Side-chain replacements in a minibinder against an Azospirillum head decoration protein

The target was a head decoration protein from Azospirillum, or possibly one domain of it, with this sequence: MTPASFSSQTSQPLPSLIAGDFPRVTRLVTIASGAGVLPAGAVLGRIAAGGKFTLSAAASSDGSEAVRAVLAEPVDASLSDVVAVVYLSGEFNAGELTFGAGHSAASAADALRDLSIFL

The starting design was a helical minibinder of 65 residues: SSKKEEIKEMLLELAKIYGDNEDFARFANRLLNGNEDKAEKYIEQVDDPEMRKLMEAILKKMKEA

Co-folded model of the target and the binder:
């Protein structure tokens, strides 16, 4: 019996980003300058040149149009690159995610599932 | 580069090994962004004793720089 498990799983006063127990794998990445203010739960893509991350917009053509990760904590990358934690896997509350233009929970679900990111 | 910059470079290398662990990733991120006080307080929330030991060693090196 795991007492911390009891308290964390049985009482949630507000909706949270984490929706289940699937193992979360993290990575430290660079969020590209100009990505703006991003909330926890922002669905990110990776820019192929240089490998920095930004909010995934479906109309992008630099590689970041493909959804890749979920931002773990808010960042402000308006004026500079920012090192940030992202989730590469896990179960997330779709209502707590932020999608870039052209993406939605419905449209991105299969691609995210292929990465072991479950909505 | 400064001693602190050398430690940040070491953290990025350690993140290749431990960065898939959420506790380590969040700790390292706080140090990489210059938030040593927040990193130190975060150790108190980490349950894994071997991870706490590693984090304390890293923080000690950062404070000594």
């Amino acid at each position: 019996m795991t007492p911390a498990s009891f308290s964390s799983q049985t009482s949630q006063p507000l909706p949270s980003l984490i929706a289940g127990d699937f193992p979360r794998v993290t990575r430290l990445v660079t969020i590209a300058s100009g990505a703006g203010v991003l909330p926890a739960g922002a669905v990110l893509g990776r820019i192929a040149a240089g490998g920095k991350f930004t909010l995934s917009a479906a109309a992008s053509s630099d590689g970041s149009e493909a959804v890749r990760a979920v931002l773990a904590e808010p960042v402000d990358a308006s004026l500079s690159d920012v090192v940030a934690v992202v989730y590469l896997s896990g179960e997330f509350n779709a209502g707590e995610l932020t999608f870039g233009a052209g993406h939605s929970a419905a449209s991105a679900a299969d691609a995210l599932r292929d990465l072991s990111i479950f909505l | 580069s400064s001693k602190k910059e050398e430690i940040k470079e070491m953290l990025l290398e350690l993140a290749k090994i431990y960065g898939d662990n959420e506790d380590f990733a969040r700790f390292a991120n706080r140090l990489l962004n210059g938030n040593e006080d927040k990193a130190e307080k975060y150790i108190e929330q980490v349950d894994d004793p071997e991870m706490r030991k590693l984090m304390e060693a890293i923080l000690k090196k950062m404070k000594e720089a």

All structures and binding effects described here were computed, and none was measured.

The site comprised strands bearing target T26, L28, V83, V85 and Y87, with the charged R24 and E73 in loops. The binder's first helix rested A15 against target L28, and the following loop hydrogen-bonded to target T26 through the backbone of G19 and D20. Its second helix supplied the rest of the interface through E22, A25, R26, N29, R30 and N33. Each step altered the best design so far, termed the incumbent, and was judged against it. All replacements were in the binder.

1. The binder bearing D20M was predicted to underperform the incumbent. In the loop, methionine added a nonpolar contact with target V25, but the backbone-to-backbone hydrogen bond with target T26 was lost, although another bond to that residue survived. The new packing apparently did not make up for the poorer backbone pairing.

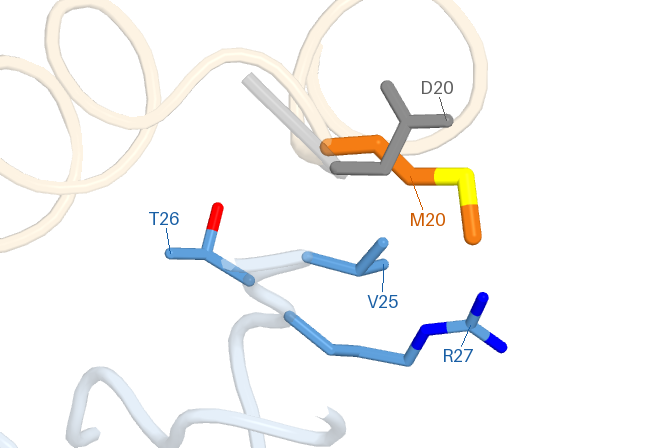
D20M beside target V25, T26 and R27, with the old side chain in gray, the new one in orange and target residues in blue. Here and below, any dashes link polar atoms that lie close in one sampled model; only those that persist from model to model count as bonds in the text.

2. For predicted binding, N29R was roughly neutral, and it was not kept. In the second helix, asparagine had lain against target L28 and V85, whereas arginine lay along V83 and V85 and formed a salt bridge with target E73. Binder L32 and N33 also settled against target V83. These gains may have been offset by the loss of this position's contact with L28.

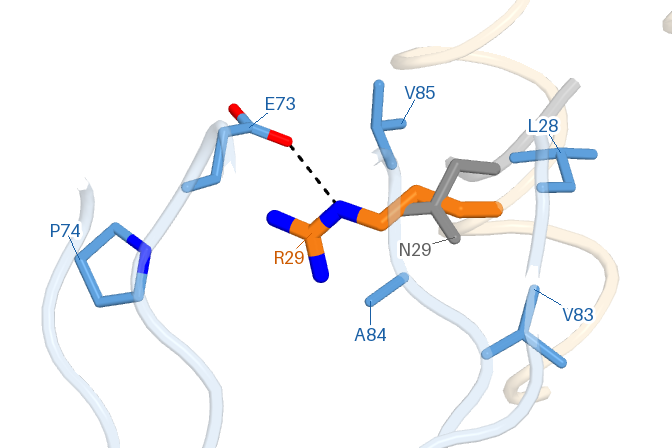
N29R among target L28, E73, V83 and V85.

3. Our model suggested that N29D severely hindered recognition of the target, and no reliable bound arrangement emerged. Aspartate is nearly the size of asparagine, so charge was the likelier cause: a carboxylate is costly to bury against target L28 and V85 and could be repelled by target E73.

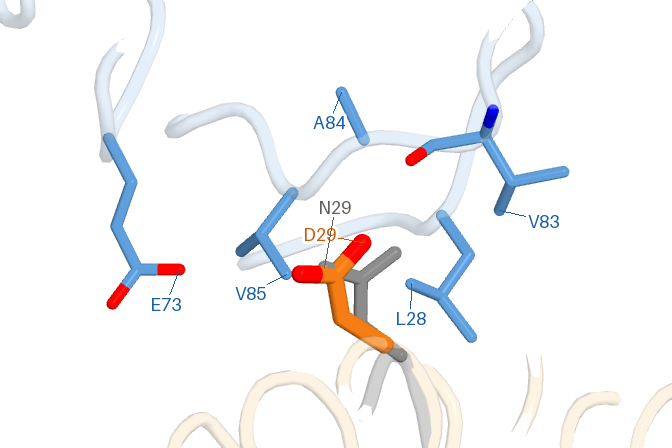
N29D overlaid on the earlier pose, near target L28, E73 and V85.

4. The binder bearing A25L fell far below the incumbent in predicted binding. Alanine in the second helix had fitted against target V85; leucine instead met target T26, R27 and L28, and binder D20 lost a hydrogen bond to T26. The larger side chain touched more of the strand but probably disturbed the close approach of the helix.

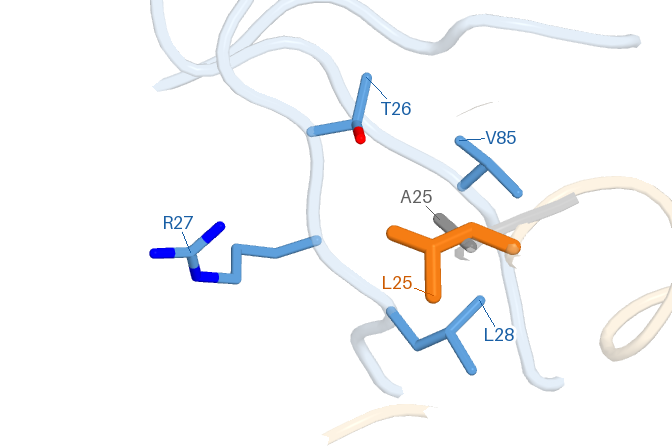
A25L facing target T26, R27, L28 and V85.

5. As far as modelled binding went, N33I was highly detrimental, leaving the binder's placement uncertain. Asparagine in the second helix had hydrogen-bonded to the backbone of target V83. An isoleucine side chain cannot make that bond, which may explain the loss.

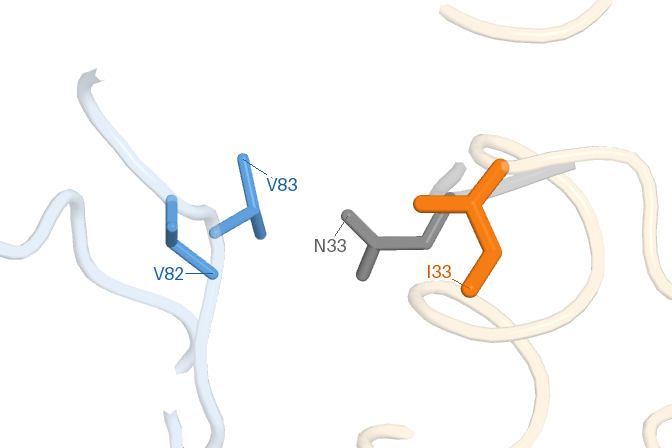
N33I superimposed on the earlier pose, beside target V82 and V83.

6. Our model suggested that N21Y and N29Y together greatly impaired recognition, and the complex could not be modelled with confidence. Binder N21, in the loop, had only grazed target T26, while N29 had sat against target L28 and V85. An aromatic ring at position 29 may have been too bulky, but neither replacement was tested alone.

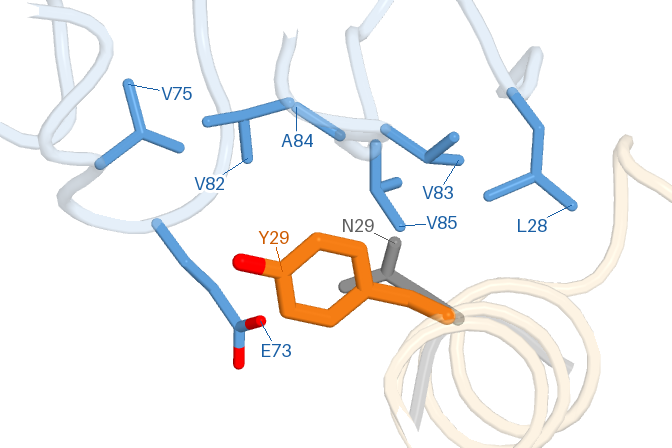
N29Y overlaid on the earlier pose, among target L28, E73, V83 and V85.

7. The binder bearing R26Y outperformed the incumbent in the prediction and took its place. Arginine in the second helix had formed a salt bridge with target E73 and a hydrogen bond with target Y87. Tyrosine gave up the salt bridge but still bonded to Y87 and lay against E73, extending the contact to target A72. A rigid ring with a polar tip plausibly suited this patch better than a flexible charged chain.

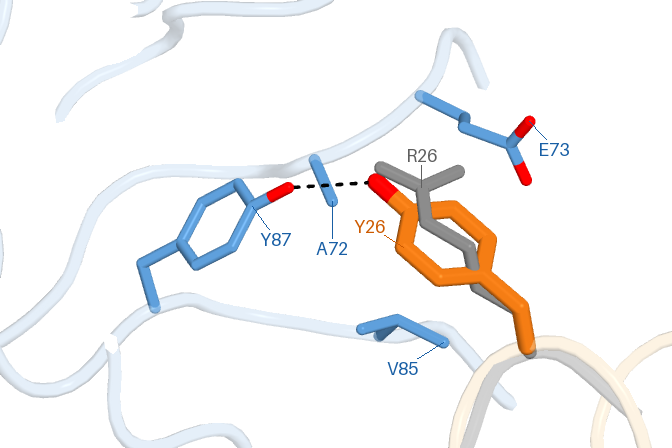
R26Y with target A72, E73, V85 and Y87.

8. For computed binding, E44G was strongly detrimental, and no dependable pose was found. Binder E44, in the third helix, had no persistent contact with the target, so the interface did not explain the result. Glycine may have destabilized the helix and hence the fold.

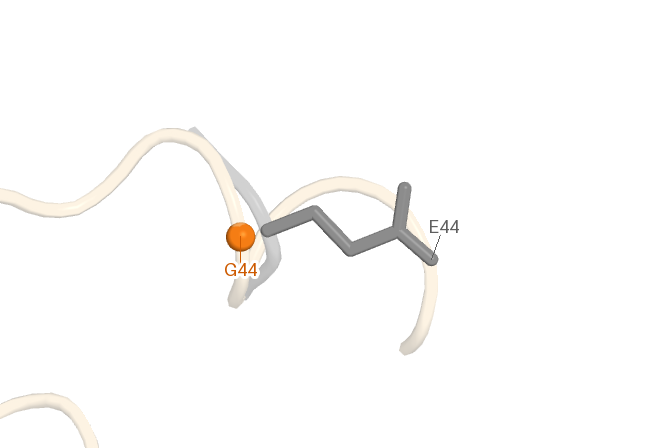
E44G laid onto the earlier pose, with no target residue close enough to draw.

9. Our model suggested that D20Y sharply hindered recognition, with no trustworthy placement of the binder. Aspartate had held target T26 through backbone hydrogen bonds, which tyrosine could in principle also make. In this sequence background, the replacement may have changed the loop's preferred shape.

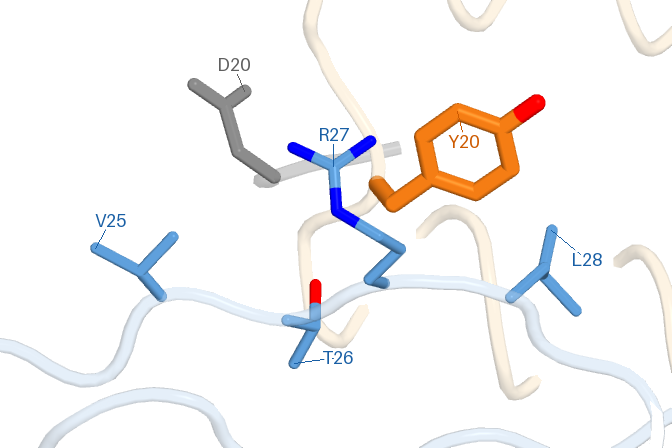
D20Y superimposed on the earlier pose, alongside target V25, T26, R27 and L28.

10. The binder bearing L12Y was predicted to fare far worse than the incumbent, and its position on the target was unresolved. Leucine in the first helix had made no lasting target contact, so no lost interaction accounted for this. The larger, more polar ring might have disrupted packing between the binder's helices.

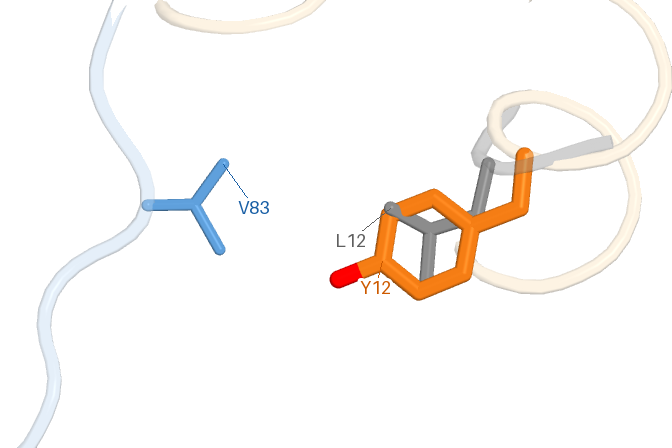
L12Y overlaid on the earlier pose, near target V83.

11. As far as predicted binding went, G19R was detrimental. Glycine had offered only a backbone hydrogen bond to target T26; arginine also paired with the T26 backbone and leaned on target V25. Binder L12 and A15 gained contact with target L28, but binder D20 and N21 lost their hydrogen bonds to T26. The rearranged loop may have given up more than it gained.

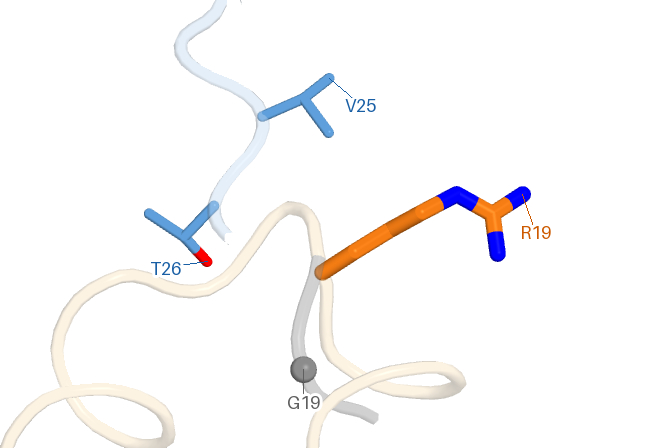
G19R next to target V25 and T26.

12. Our model suggested that K16E enhanced recognition, and it was carried forward with R26Y. Lysine in the first helix had found no stable partner, whereas glutamate lay against target R27 and formed a salt bridge, probably turning repulsion into attraction. Binder L12 and A15 gained contact with target L28. In the loop, backbone pairing with target T26 passed from D20 to G19, and N21 lost its hydrogen bond.

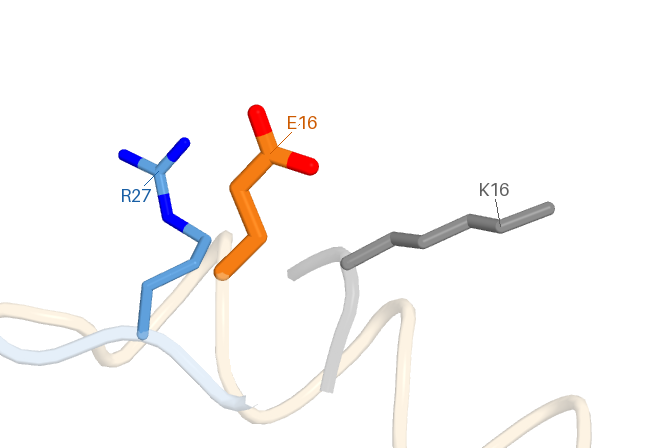
K16E opposite target R27.

13. The binder bearing both G19R and D20Y was predicted to outperform the incumbent, and both replacements were kept. R19 preserved glycine's backbone bonds to target T26 and added contact with target V25. Y20 covered target P23 and V25, where aspartate had merely brushed R24. Each replacement had been unfavorable alone, but before K16E was present. Either they complemented each other, or K16E had freed position 20 for a bulky side chain by shifting the backbone pairing; the steps did not separate these explanations.

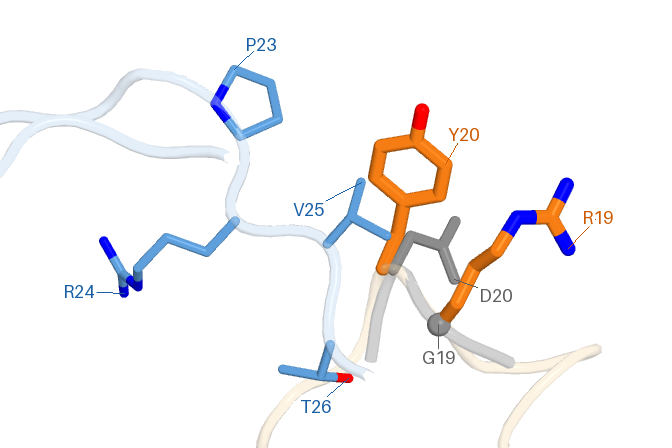
G19R and D20Y along target P23, R24, V25 and T26.

14. For modelled binding, A25Q was highly detrimental. Glutamine touched target T26 and V85, as alanine had in the incumbent, but binder L12, R19 and Y20 lost their packing against target L28, V25 and P23, respectively. As with leucine, extra bulk at position 25 seemed to pry neighboring contacts apart.

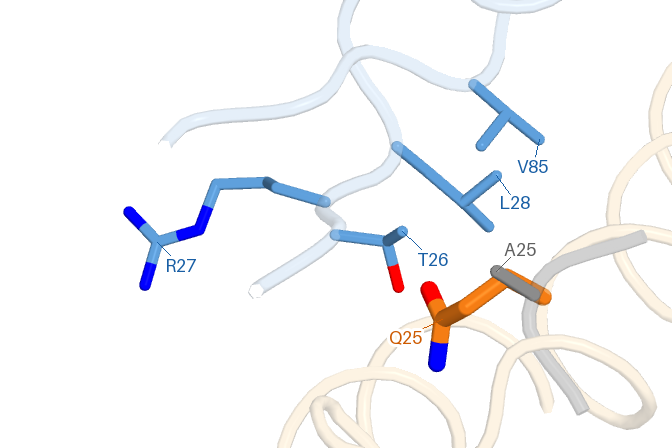
A25Q facing target T26, R27, L28 and V85.

15. Our model suggested that E16A with N33L severely hindered recognition, yielding no credible complex. The pair removed the side chains responsible for the salt bridge to target R27 and the hydrogen bond to the backbone of target V83. Their shares could not be separated, although the result agreed with that of N33I.

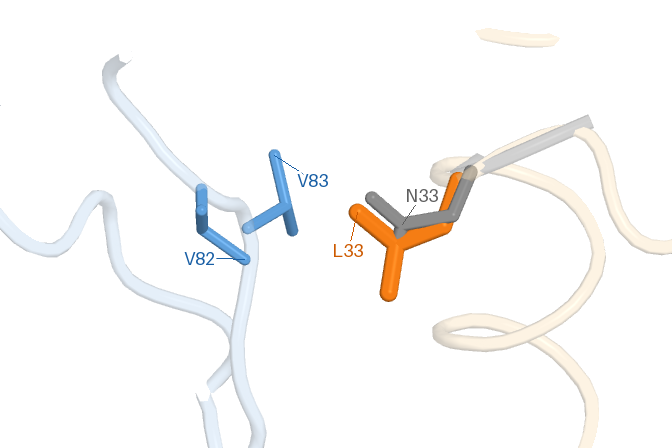
N33L laid onto the earlier pose, beside target V82 and V83.

16. The binder bearing Y20R and E22D underperformed the incumbent in the prediction. Arginine left target P23 and V25 for F6 and Q9, near the target's N terminus. Aspartate, in the second helix, kept the salt bridge to target R24 and met Q9 and T10, but lacked glutamate's hydrogen bond to target Y87. Contacts with a possibly flexible terminus may have been a poor exchange, though neither replacement could be blamed individually.

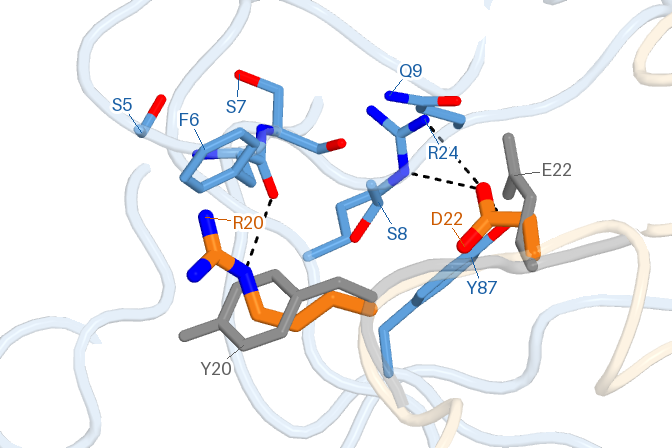
Y20R and E22D near target F6, Q9, R24 and Y87, with the old binder laid onto the new pose.

17. As far as computed binding went, Y18N was about neutral, and the incumbent stood. Tyrosine in the first helix had scarcely reached target T26, and asparagine made no consistent contact, suggesting that this side chain contributed little to the interface.

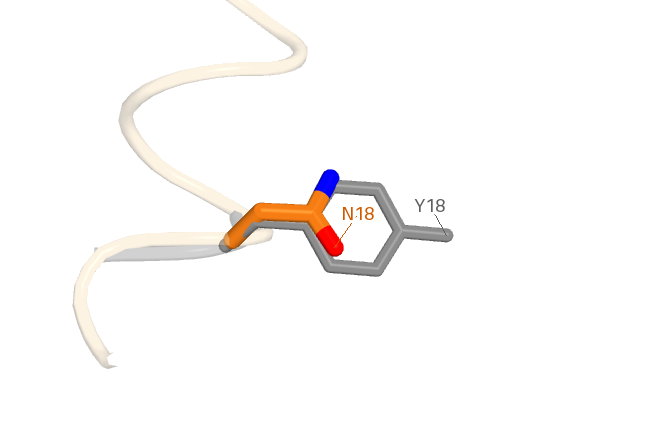
Y18N, with no target residue near enough to be shown.

18. Our model suggested that Y26L hindered recognition. Leucine contacted target E73 and V85 but lacked tyrosine's contact with A72 and its hydrogen bond to Y87. Binder N29 and L32 also lost contact with target L28 and V83, respectively, although binder Y42 gained a hydrogen bond to E73. Nonpolar bulk alone appeared insufficient to replace the ring and its hydroxyl.

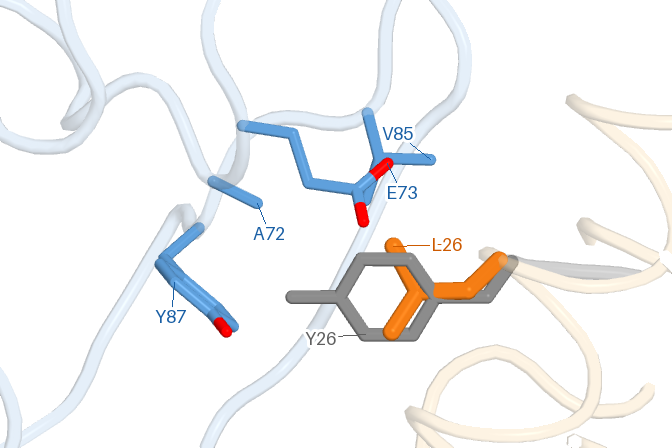
Y26L with target A72, E73, V85 and Y87.

The best design was that of step 13, carrying K16E, G19R, D20Y and R26Y. It was predicted to bind far better than the starting design, through a confidently modelled interface, and had this sequence: SSKKEEIKEMLLELAEIYRYNEDFAYFANRLLNGNEDKAEKYIEQVDDPEMRKLMEAILKKMKEA

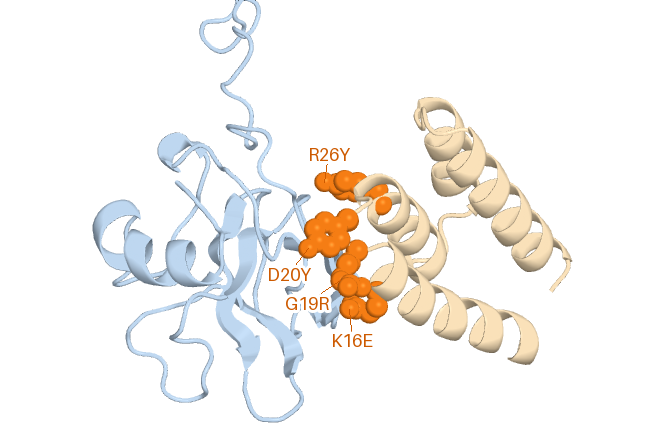
The final complex, with the target in pale blue, the binder in pale orange and side chains that differ from the start as orange spheres.

Overall, the predictions favored a binder that paired its loop backbone with target T26 and surrounded that pairing with nonpolar contacts and complementary charges. In the first helix, this meant L12 and A15 against target L28 and an acidic residue at position 16 opposite target R27. In the loop, R19 and Y20 covered the patch formed by target P23 and V25, but were favored only when introduced together with E16 already present. In the second helix, the preferred residues were a small alanine at 25, a tyrosine at 26 reaching target A72 and Y87, and an asparagine at 33 bonding to the backbone of target V83. Position 29 accepted asparagine or arginine over target V85. Binder E22 and R30 paired with target R24 and E73, and binder L32 lay against target L28 and V83, although these positions were never varied alone.

The predictions disfavored bulk at binder position 25, negative charge at 29, aliphatic side chains at 26 and 33, and changes at 20 made alone while it carried the backbone pairing. They also penalized tyrosine at 12 and glycine at 44, which suggested that preserving the binder's own fold mattered alongside its contacts with the target.